The target was a response regulator transcription factor from Parasutterella excrementihominis.

Target sequence: MSEFLDTPELQDKVIVRLVDDDKDFLRSMKLMLEMMGWKVRDFSLAQDFLQEENFKVPGCIVLDMRMPGMTGLELQRQLINDKEKALPIIFLTGHGDVESAVHTLKRGAFDFLQKPVNPLKFNKTIEEACRLSLDNFGASLEDREVIKAFTSLTPREKEI

Starting binder: NKISKLYEKFKDIFEKAMKETGDDDPDVADKFVEAFAAFVAANAKYADDDDDDDDFFDFDEDELEELMNLFIKHYKRKLKKKKKQ

The two are predicted to dock like this:
């Protein structure tokens, strides 16, 4: 479903959430992503994100690994435990925290990126995560329809 | 220095592309340059503290063009939406 949407159409349907206690970095990421066409909501505190965000809109979460109070790993744990908050998570990690980053992937994070962040890689990873999210939201409503359609596909539709 | 030259190159390429579209709004190029500069500056604090100015700021020309094309593609789409209103 989402694979047929061009990037501008995808961007109209999703929200990128940024959670990072570094307010200058947070603002710069938001501005860069908005110039690329993404809708962005930003939070400097993990608790505000948990209380205020609408998880029923598809998209992704870009999540800083180290924050005061609730860390990124603690936030991931809370999100994983709530089935209605199942958005793909992209971690941003600082210096030398590779072992923790690998741990987040084993726990189901979509990906991680190291700071300083390459804007092209950032954009590509966000697009992939958001396509997955949009497909998951569609699938939850149409699982029966998709399974039914797949079992009735002709050989022509499966070939090219 | 490298950063100043990168910003000038980005601006020159962007202005040329905007001129080809027939939209010659200089404020648009300045906005994108400012966004790029803010992103570079905010990310610089996370570069290696060992601290020579380092590979983070060493975009090759293909990467810079690709980034600019993403900005221009989005801007052109915004212009079309305004005209369709």
């Amino acid at each position: 479903m989402s694979e047929f949407l061009d990037t501008p159409e995808l961007q109209d349907k999703v929200i990128v959430r940024l959670v990072d206690d570094d307010k200058d970095f947070l603002r710069s990421m938001k501005l860069m992503l908005e110039m690329m066409g993404w809708k962005v909501r930003d939070f400097s505190l993990a608790q505000d994100f948990l209380q205020e965000e609408n998880f029923k809109v598809p998209g992704c979460i870009v999540l800083d690994m180290r924050m005061p109070g609730m860390t990124g790993l603690e936030l991931q744990r809370q999100l994983i435990n709530d089935k209605e908050k199942a958005l793909p998570i992209i971690f941003l990690t600082g210096h030398g925290d590779v072992e923790s980053a690998v741990h987040t992937l084993k726990r189901g994070a979509f990906d991680f990126l190291q700071k300083p962040v390459n804007p092209l890689k950032f954009n590509k990873t966000i697009e992939e995560a958001c396509r997955l999210s949009l497909d998951n939201f569609g699938a939850s409503l149409e699982d029966r329809e998709v399974i039914k359609a797949f079992t009735s596909l002709t050989p022509r539709e499966k070939e090219i | 220095n490298k950063i100043s030259k990168l910003y000038e190159k980005f601006k020159d390429i962007f202005e040329k592309a905007m001129k080809e579209t027939g939209d010659d709004d200089p404020d648009v190029a300045d906005k994108f340059v400012e966004a790029f500069a803010a992103f570079v500056a905010a990310n610089a604090k996370y570069a290696d503290d060992d601290d020579d100015d380092d590979d983070f700021f060493d975009f090759d020309e293909d990467e810079l063009e690709e980034l600019m094309n993403l900005f221009i593609k989005h801007y052109k789409r915004k212009l079309k939406k305004k005209k369709k209103q």

Nothing was measured in the laboratory; all structures and effects on binding were computed.

The first variant combined F32M, F56L and L70I. In the starting binder, Phe32 rested on target Met35 and Phe56 on target Pro116, while Leu70 only grazed target Met35, Met36, Leu120 and Asn123. In this variant, the predicted interaction with the target was roughly preserved. The new methionine and leucine kept their predecessors' partners, and Ile70 settled against target Met36, so these hydrophobic exchanges seemed tolerated as a set. The starting design remained the current lead.

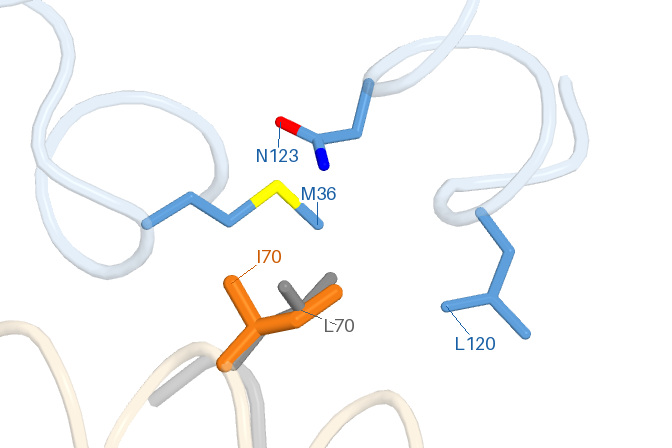
L70I beside target Met36, Leu120 and Asn123, with the old side chain in gray, the new one in orange and target residues in blue. Throughout, dashed lines are the polar contacts of just the one model drawn; the text follows the consensus of the predictions, so the two can differ.

K73R changed a lysine in the binder's third helix that lay against target Pro8. The model suggested that the edit enhanced recognition of the target. Arg73 reached target Thr7 as well as Pro8, and binder His74 gained a hydrogen bond to the backbone of target Glu34. Arginine's broad guanidinium group may have covered this edge of the site better while keeping the positive charge. This variant became the current lead.

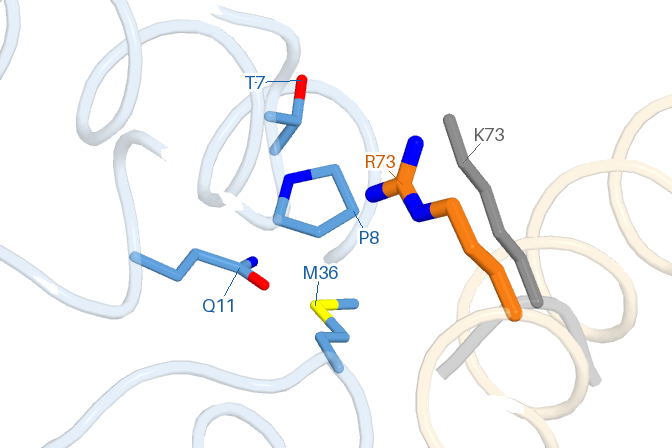
K73R with target Thr7, Pro8, Gln11 and Met36.

F36K, D53R and F56I came next. Binder Phe36 had touched target Met32; in the binder's loop, Asp53 had no lasting partner and Phe56 lay on target Pro116 and Val117. Introducing these edits sharply lowered predicted affinity. Neither Lys36 nor Arg53 held a contact, and the binder shifted, with Ile56 meeting target Phe25 and forming a backbone hydrogen bond with target Val117. Binder Phe57 found new partners, but the second helix lost contacts with target Met29, Leu31 and Met35. A charge facing the methionine-rich surface was a plausible cause, though it was not tested alone. The edits were dropped.

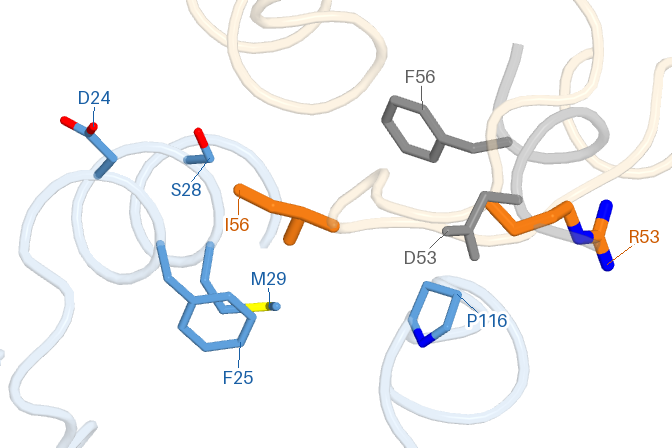
F56I and D53R, with the old binder laid onto the new pose, near target Phe25, Ser28, Met29 and Pro116.

F39Y added a hydroxyl to a ring in the binder's second helix that sat among target Met29, Met32, Val117 and Pro119. With it in place, predicted binding stayed about level. Tyr39 kept those neighbours, touched target Ser28 and hydrogen-bonded to the backbone of target Val117. The new bond may only have repaid the cost of taking the hydroxyl out of water. The current lead was unchanged.

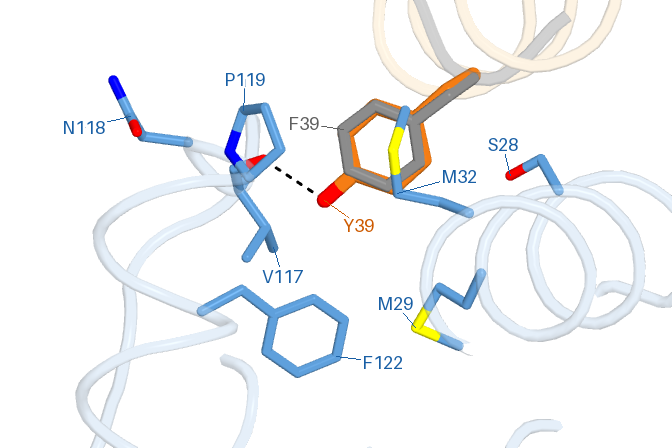
F39Y among target Ser28, Met29, Met32, Val117 and Pro119.

F39Y was then combined with A42V and Y46A. Binder Ala42 had touched target Phe25, while Tyr46 hydrogen-bonded to target Asp22 and leaned on target Phe25, Lys115 and Pro116. Carrying these edits, the modelled complex appeared less stable than the current lead. Tyr39 again bonded to the target backbone and Val42 added target Ser28, but Ala46 made no steady contact, and binder Lys45 lost its salt bridge to target Asp22. Since F39Y alone was neutral, suspicion fell on the other edits, particularly the loss of the Tyr46 side chain. The variant was set aside.

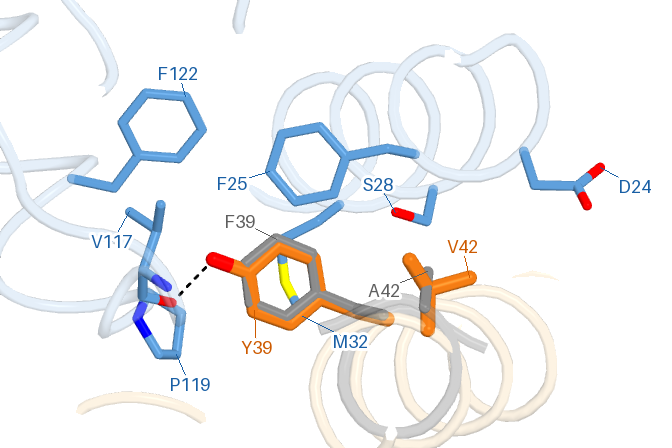
F39Y and A42V with target Phe25, Ser28, Met32 and Val117.

Another variant joined F32Y, A38F and F39Y. Binder Phe32 lay on target Met35, Ala38 scarcely reached target Ser28, and Phe39 occupied its hydrophobic pocket. In this variant, the predicted interaction was strengthened. Phe38 spread across target Arg27, Ser28 and Leu31, and Tyr39 made its bond to target Val117. Tyr32 stayed on target Met35, which binder Ala35 now also touched. Filling the space beside position 38 was an appealing explanation, but no variant isolated that edit. All three were carried forward in the current lead.

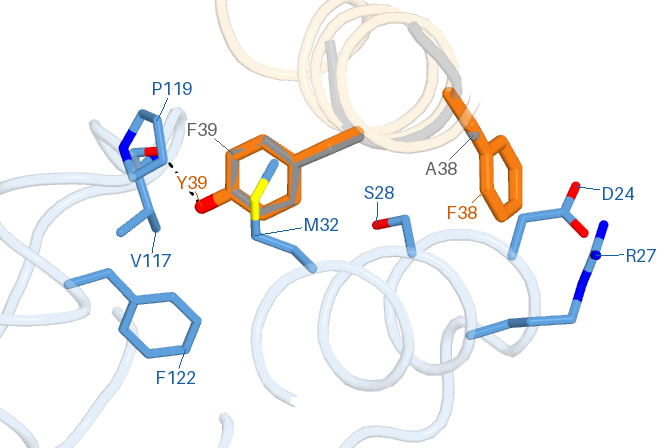
F39Y and A38F with target Asp24, Arg27, Ser28, Met32 and Val117.

N43K replaced a binder asparagine that fitted against target Phe25 and Pro116 and hydrogen-bonded to the backbone of target Val117. The model suggested that this severely hindered recognition. The binder could no longer be placed reliably, so no new contacts could be read. Lysine is longer and charged, and probably could not reproduce the amide's close fit to the backbone. Asn43 was retained.

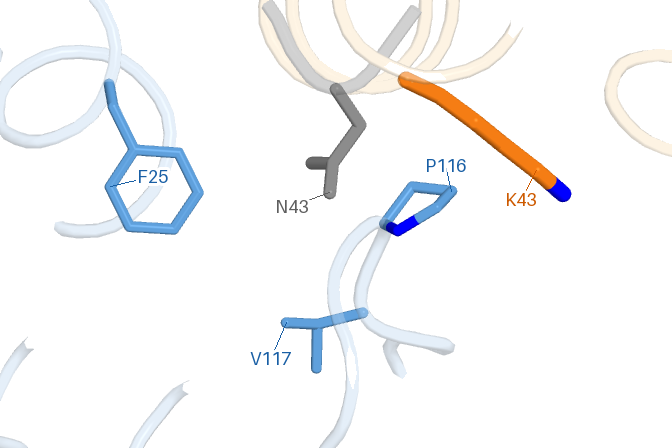
N43K with target Phe25, Pro116 and Val117.

Y46D exchanged the binder tyrosine that bonded to target Asp22 and covered target Phe25, Lys115 and Pro116. Introducing it lowered the computed affinity. Asp46 lacked those contacts and put a negative charge near target Asp22, so lost packing and repulsion probably both contributed. Tyr46 stayed.

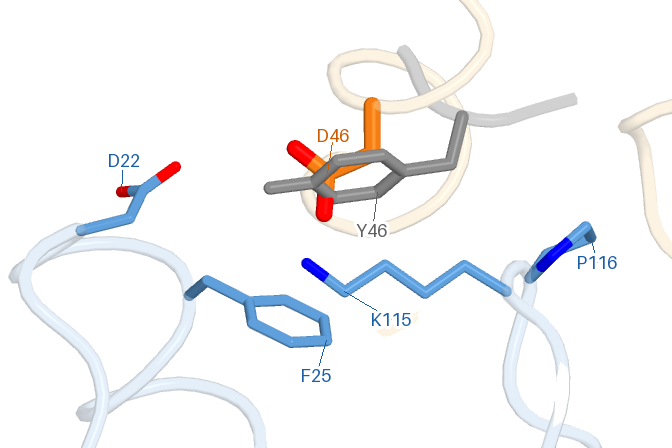
Y46D with target Asp22, Phe25, Lys115 and Pro116.

F71K altered a ring in the binder's third helix that lay against target Met32, Met35 and Met36. With lysine in place, predicted binding fell steeply. Lys71 only brushed target Met35, binder Ala35 lost that same methionine, and binder Arg73 left target Thr7 and Pro8. The methionine cluster likely offered nothing to compensate a buried charge, and the edit was discarded.

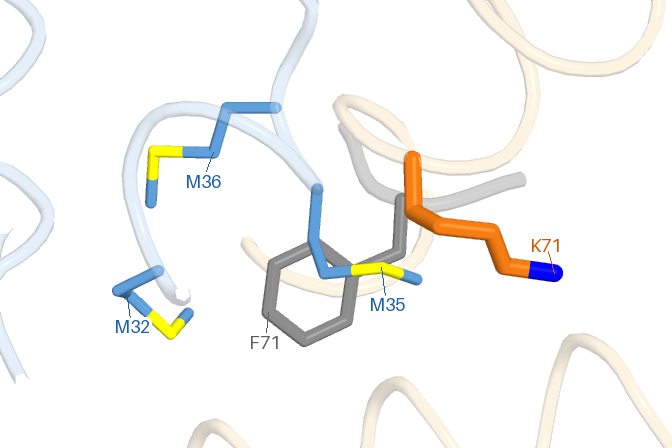
F71K with target Met32, Met35 and Met36.

F38L, Y39R and F59N were made together. Binder Phe38 had covered target Arg27, Ser28 and Leu31, Tyr39 had filled the pocket between target Met32 and Val117, and Phe59 had touched target Pro119. Carrying these edits, the modelled complex appeared far less stable than the current lead, and no trustworthy arrangement of the two proteins emerged. Removing three rings while bringing a charge to a hydrophobic pocket probably undid the centre of the interface, though the blame could not be divided. None was kept.

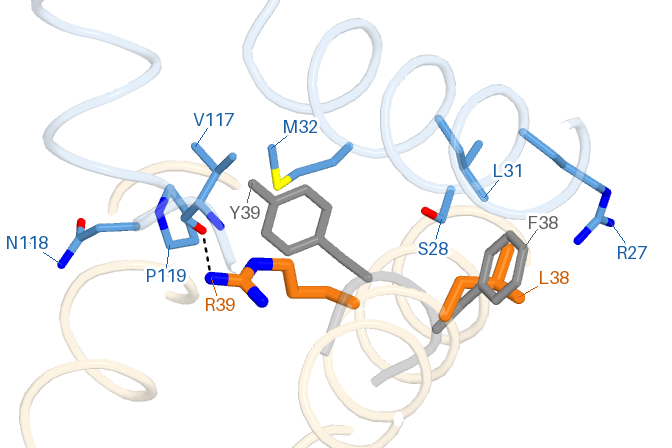
Y39R and F38L with target Arg27, Ser28, Leu31, Met32, Val117 and Pro119.

The next variant carried D53N, L67Y and L70V. Binder Asp53 had no regular partner, Leu67 touched target Leu120, and Leu70 touched target Met36. Here the predicted interaction was greatly weakened. Asn53 reached target Pro116, Tyr67 lay on target Pro119 and Leu120, and Val70 kept target Met36. Elsewhere, however, binder Ala35 parted from target Met35, and binder Arg73 from target Thr7 and Pro8. The bulkier tyrosine might have displaced the third helix, but the local contacts did not explain so large a loss. The current lead stood.

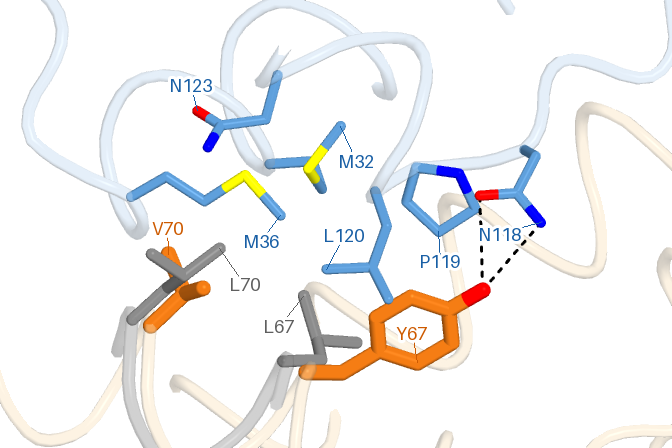
L67Y and L70V with target Met32, Met36, Pro119, Leu120 and Asn123.

F71I returned to the binder phenylalanine facing target Met32, Met35 and Met36. The model suggested that this edit improved recognition. Ile71 itself touched only target Met35, but binder Leu67 now reached target Met32 and Met36. Binder Arg73 gave up target Thr7, and binder His74 lost its bond to target Glu34 and its contact with Met35. A compact, branched hydrophobic side chain may have let the helix seat better, outweighing those losses. This variant became the current lead.

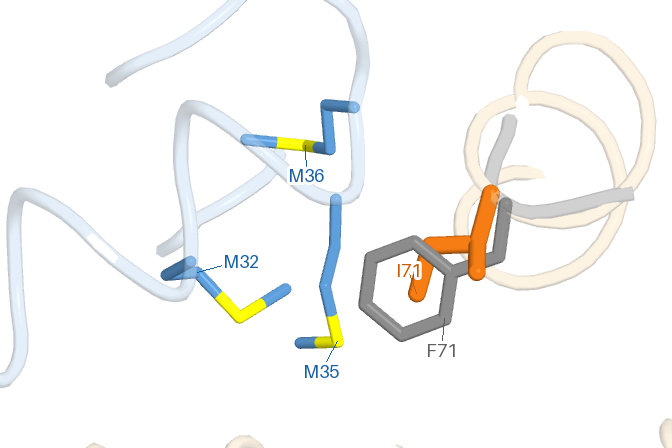
F71I with target Met32, Met35 and Met36.

R77E reversed the charge of a binder arginine that touched target Pro8 and formed a salt bridge with target Asp12. Introducing it reduced the expected affinity. Glu77 stayed on the proline but lost the salt bridge, and binder Leu67 slipped off target Met36. This acidic stretch of the target probably preferred a positive partner, and Arg77 was kept.

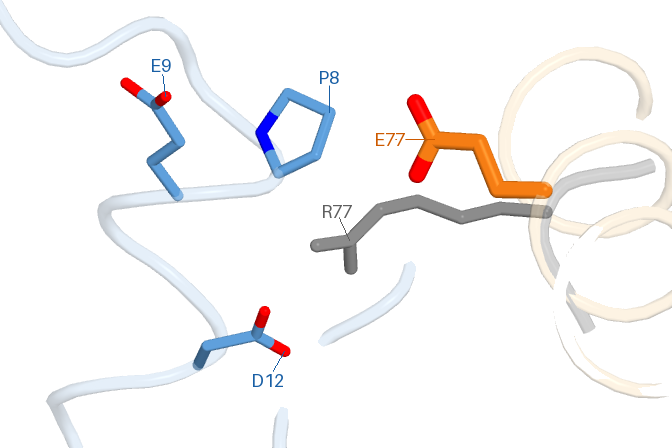
R77E with target Pro8, Glu9 and Asp12.

A42M, Y46W and I71M changed the binder alanine on target Phe25, the tyrosine bonded to target Asp22 and the isoleucine on target Met35. With all three in place, predicted binding fell. Met42 added target Asp24 and Ser28, Met71 added target Met32, and binder His74 regained its earlier contacts. Trp46 lay on target Gly94, Lys115 and Pro116 but no longer engaged Asp22 or Phe25. Binder Phe57 also lost target Pro116, and binder Leu70 lost target Asn123. Loss of the tyrosine's contacts would fit the other results at position 46, although the edits were not separated. The variant was not adopted.

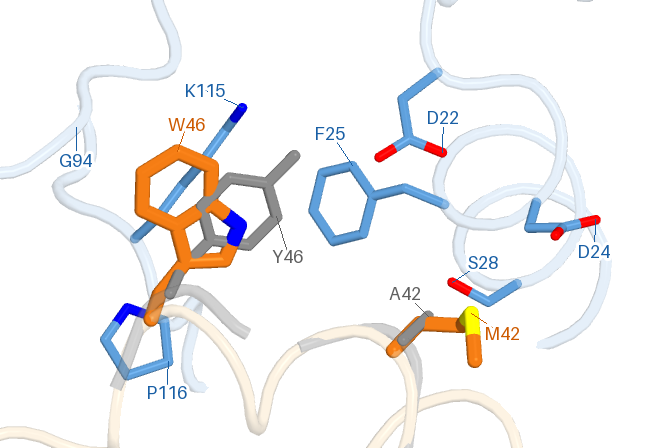
Y46W and A42M with target Asp22, Asp24, Phe25, Gly94, Lys115 and Pro116.

L67G removed a binder side chain that spanned target Met32, Met36, Pro119 and Leu120. Carrying it, the modelled complex appeared less stable than the current lead. Gly67 hardly reached target Met36, and the binder's loop contacts were reshuffled, with Phe59 replacing Phe56 and Phe57 around target Pro116 and Val117. A cavity and glycine's poor helix propensity were both likely costs. Leu67 was retained.

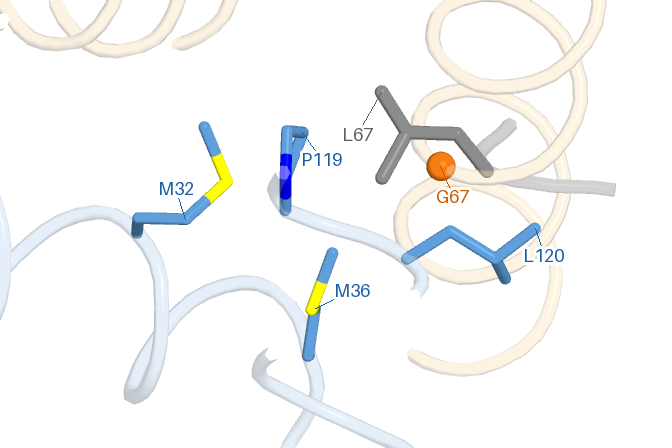
L67G with target Met32, Met36, Pro119 and Leu120.

The best design overall carried F32Y, A38F, F39Y, F71I and K73R. It was predicted to bind far better than the starting design, with a confidently modelled interface.

Final binder: NKISKLYEKFKDIFEKAMKETGDDDPDVADKYVEAFAFYVAANAKYADDDDDDDDFFDFDEDELEELMNLIIRHYKRKLKKKKKQ

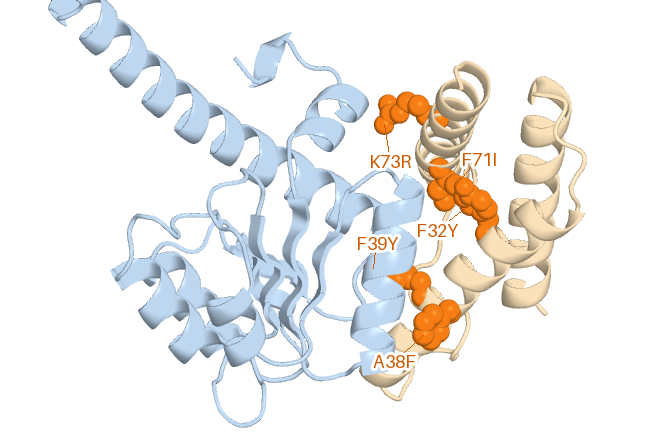
The whole final complex, with the target in pale blue, the binder in pale orange and the side chains that differ from the start as orange spheres.

The predictions favored a binder that covered the target's Met29, Met32, Met35 and Met36, and its stretch from Pro116 to Leu120, with uncharged, mostly hydrophobic side chains. On the binder's second helix, the best design used aromatic rings at 32, 36, 38 and 39, with phenylalanine and tyrosine about equal at 39 when compared directly. Phenylalanines at 56, 57 and 59 in its loop lay over the target's prolines. On its third helix, leucine suited 67, and isoleucine suited 71 better than phenylalanine did.

Around that core, the predictions favored specific polar partners on the binder: Asn43 for the backbone of target Val117, Tyr46 alongside Lys45 for target Asp22, and arginines at 73 and 77 near target Pro8 and Asp12. They disfavored lysine at binder positions 43 and 71, acidic residues at 46 and 77, and glycine at 67. Positive charges at 36 or 39 and tyrosine at 67 were also suspect, though seen only in combinations. Added contacts alone did not reliably improve predicted binding; the favored edits refined the fit while leaving the hydrophobic core uncharged and these polar pairings intact.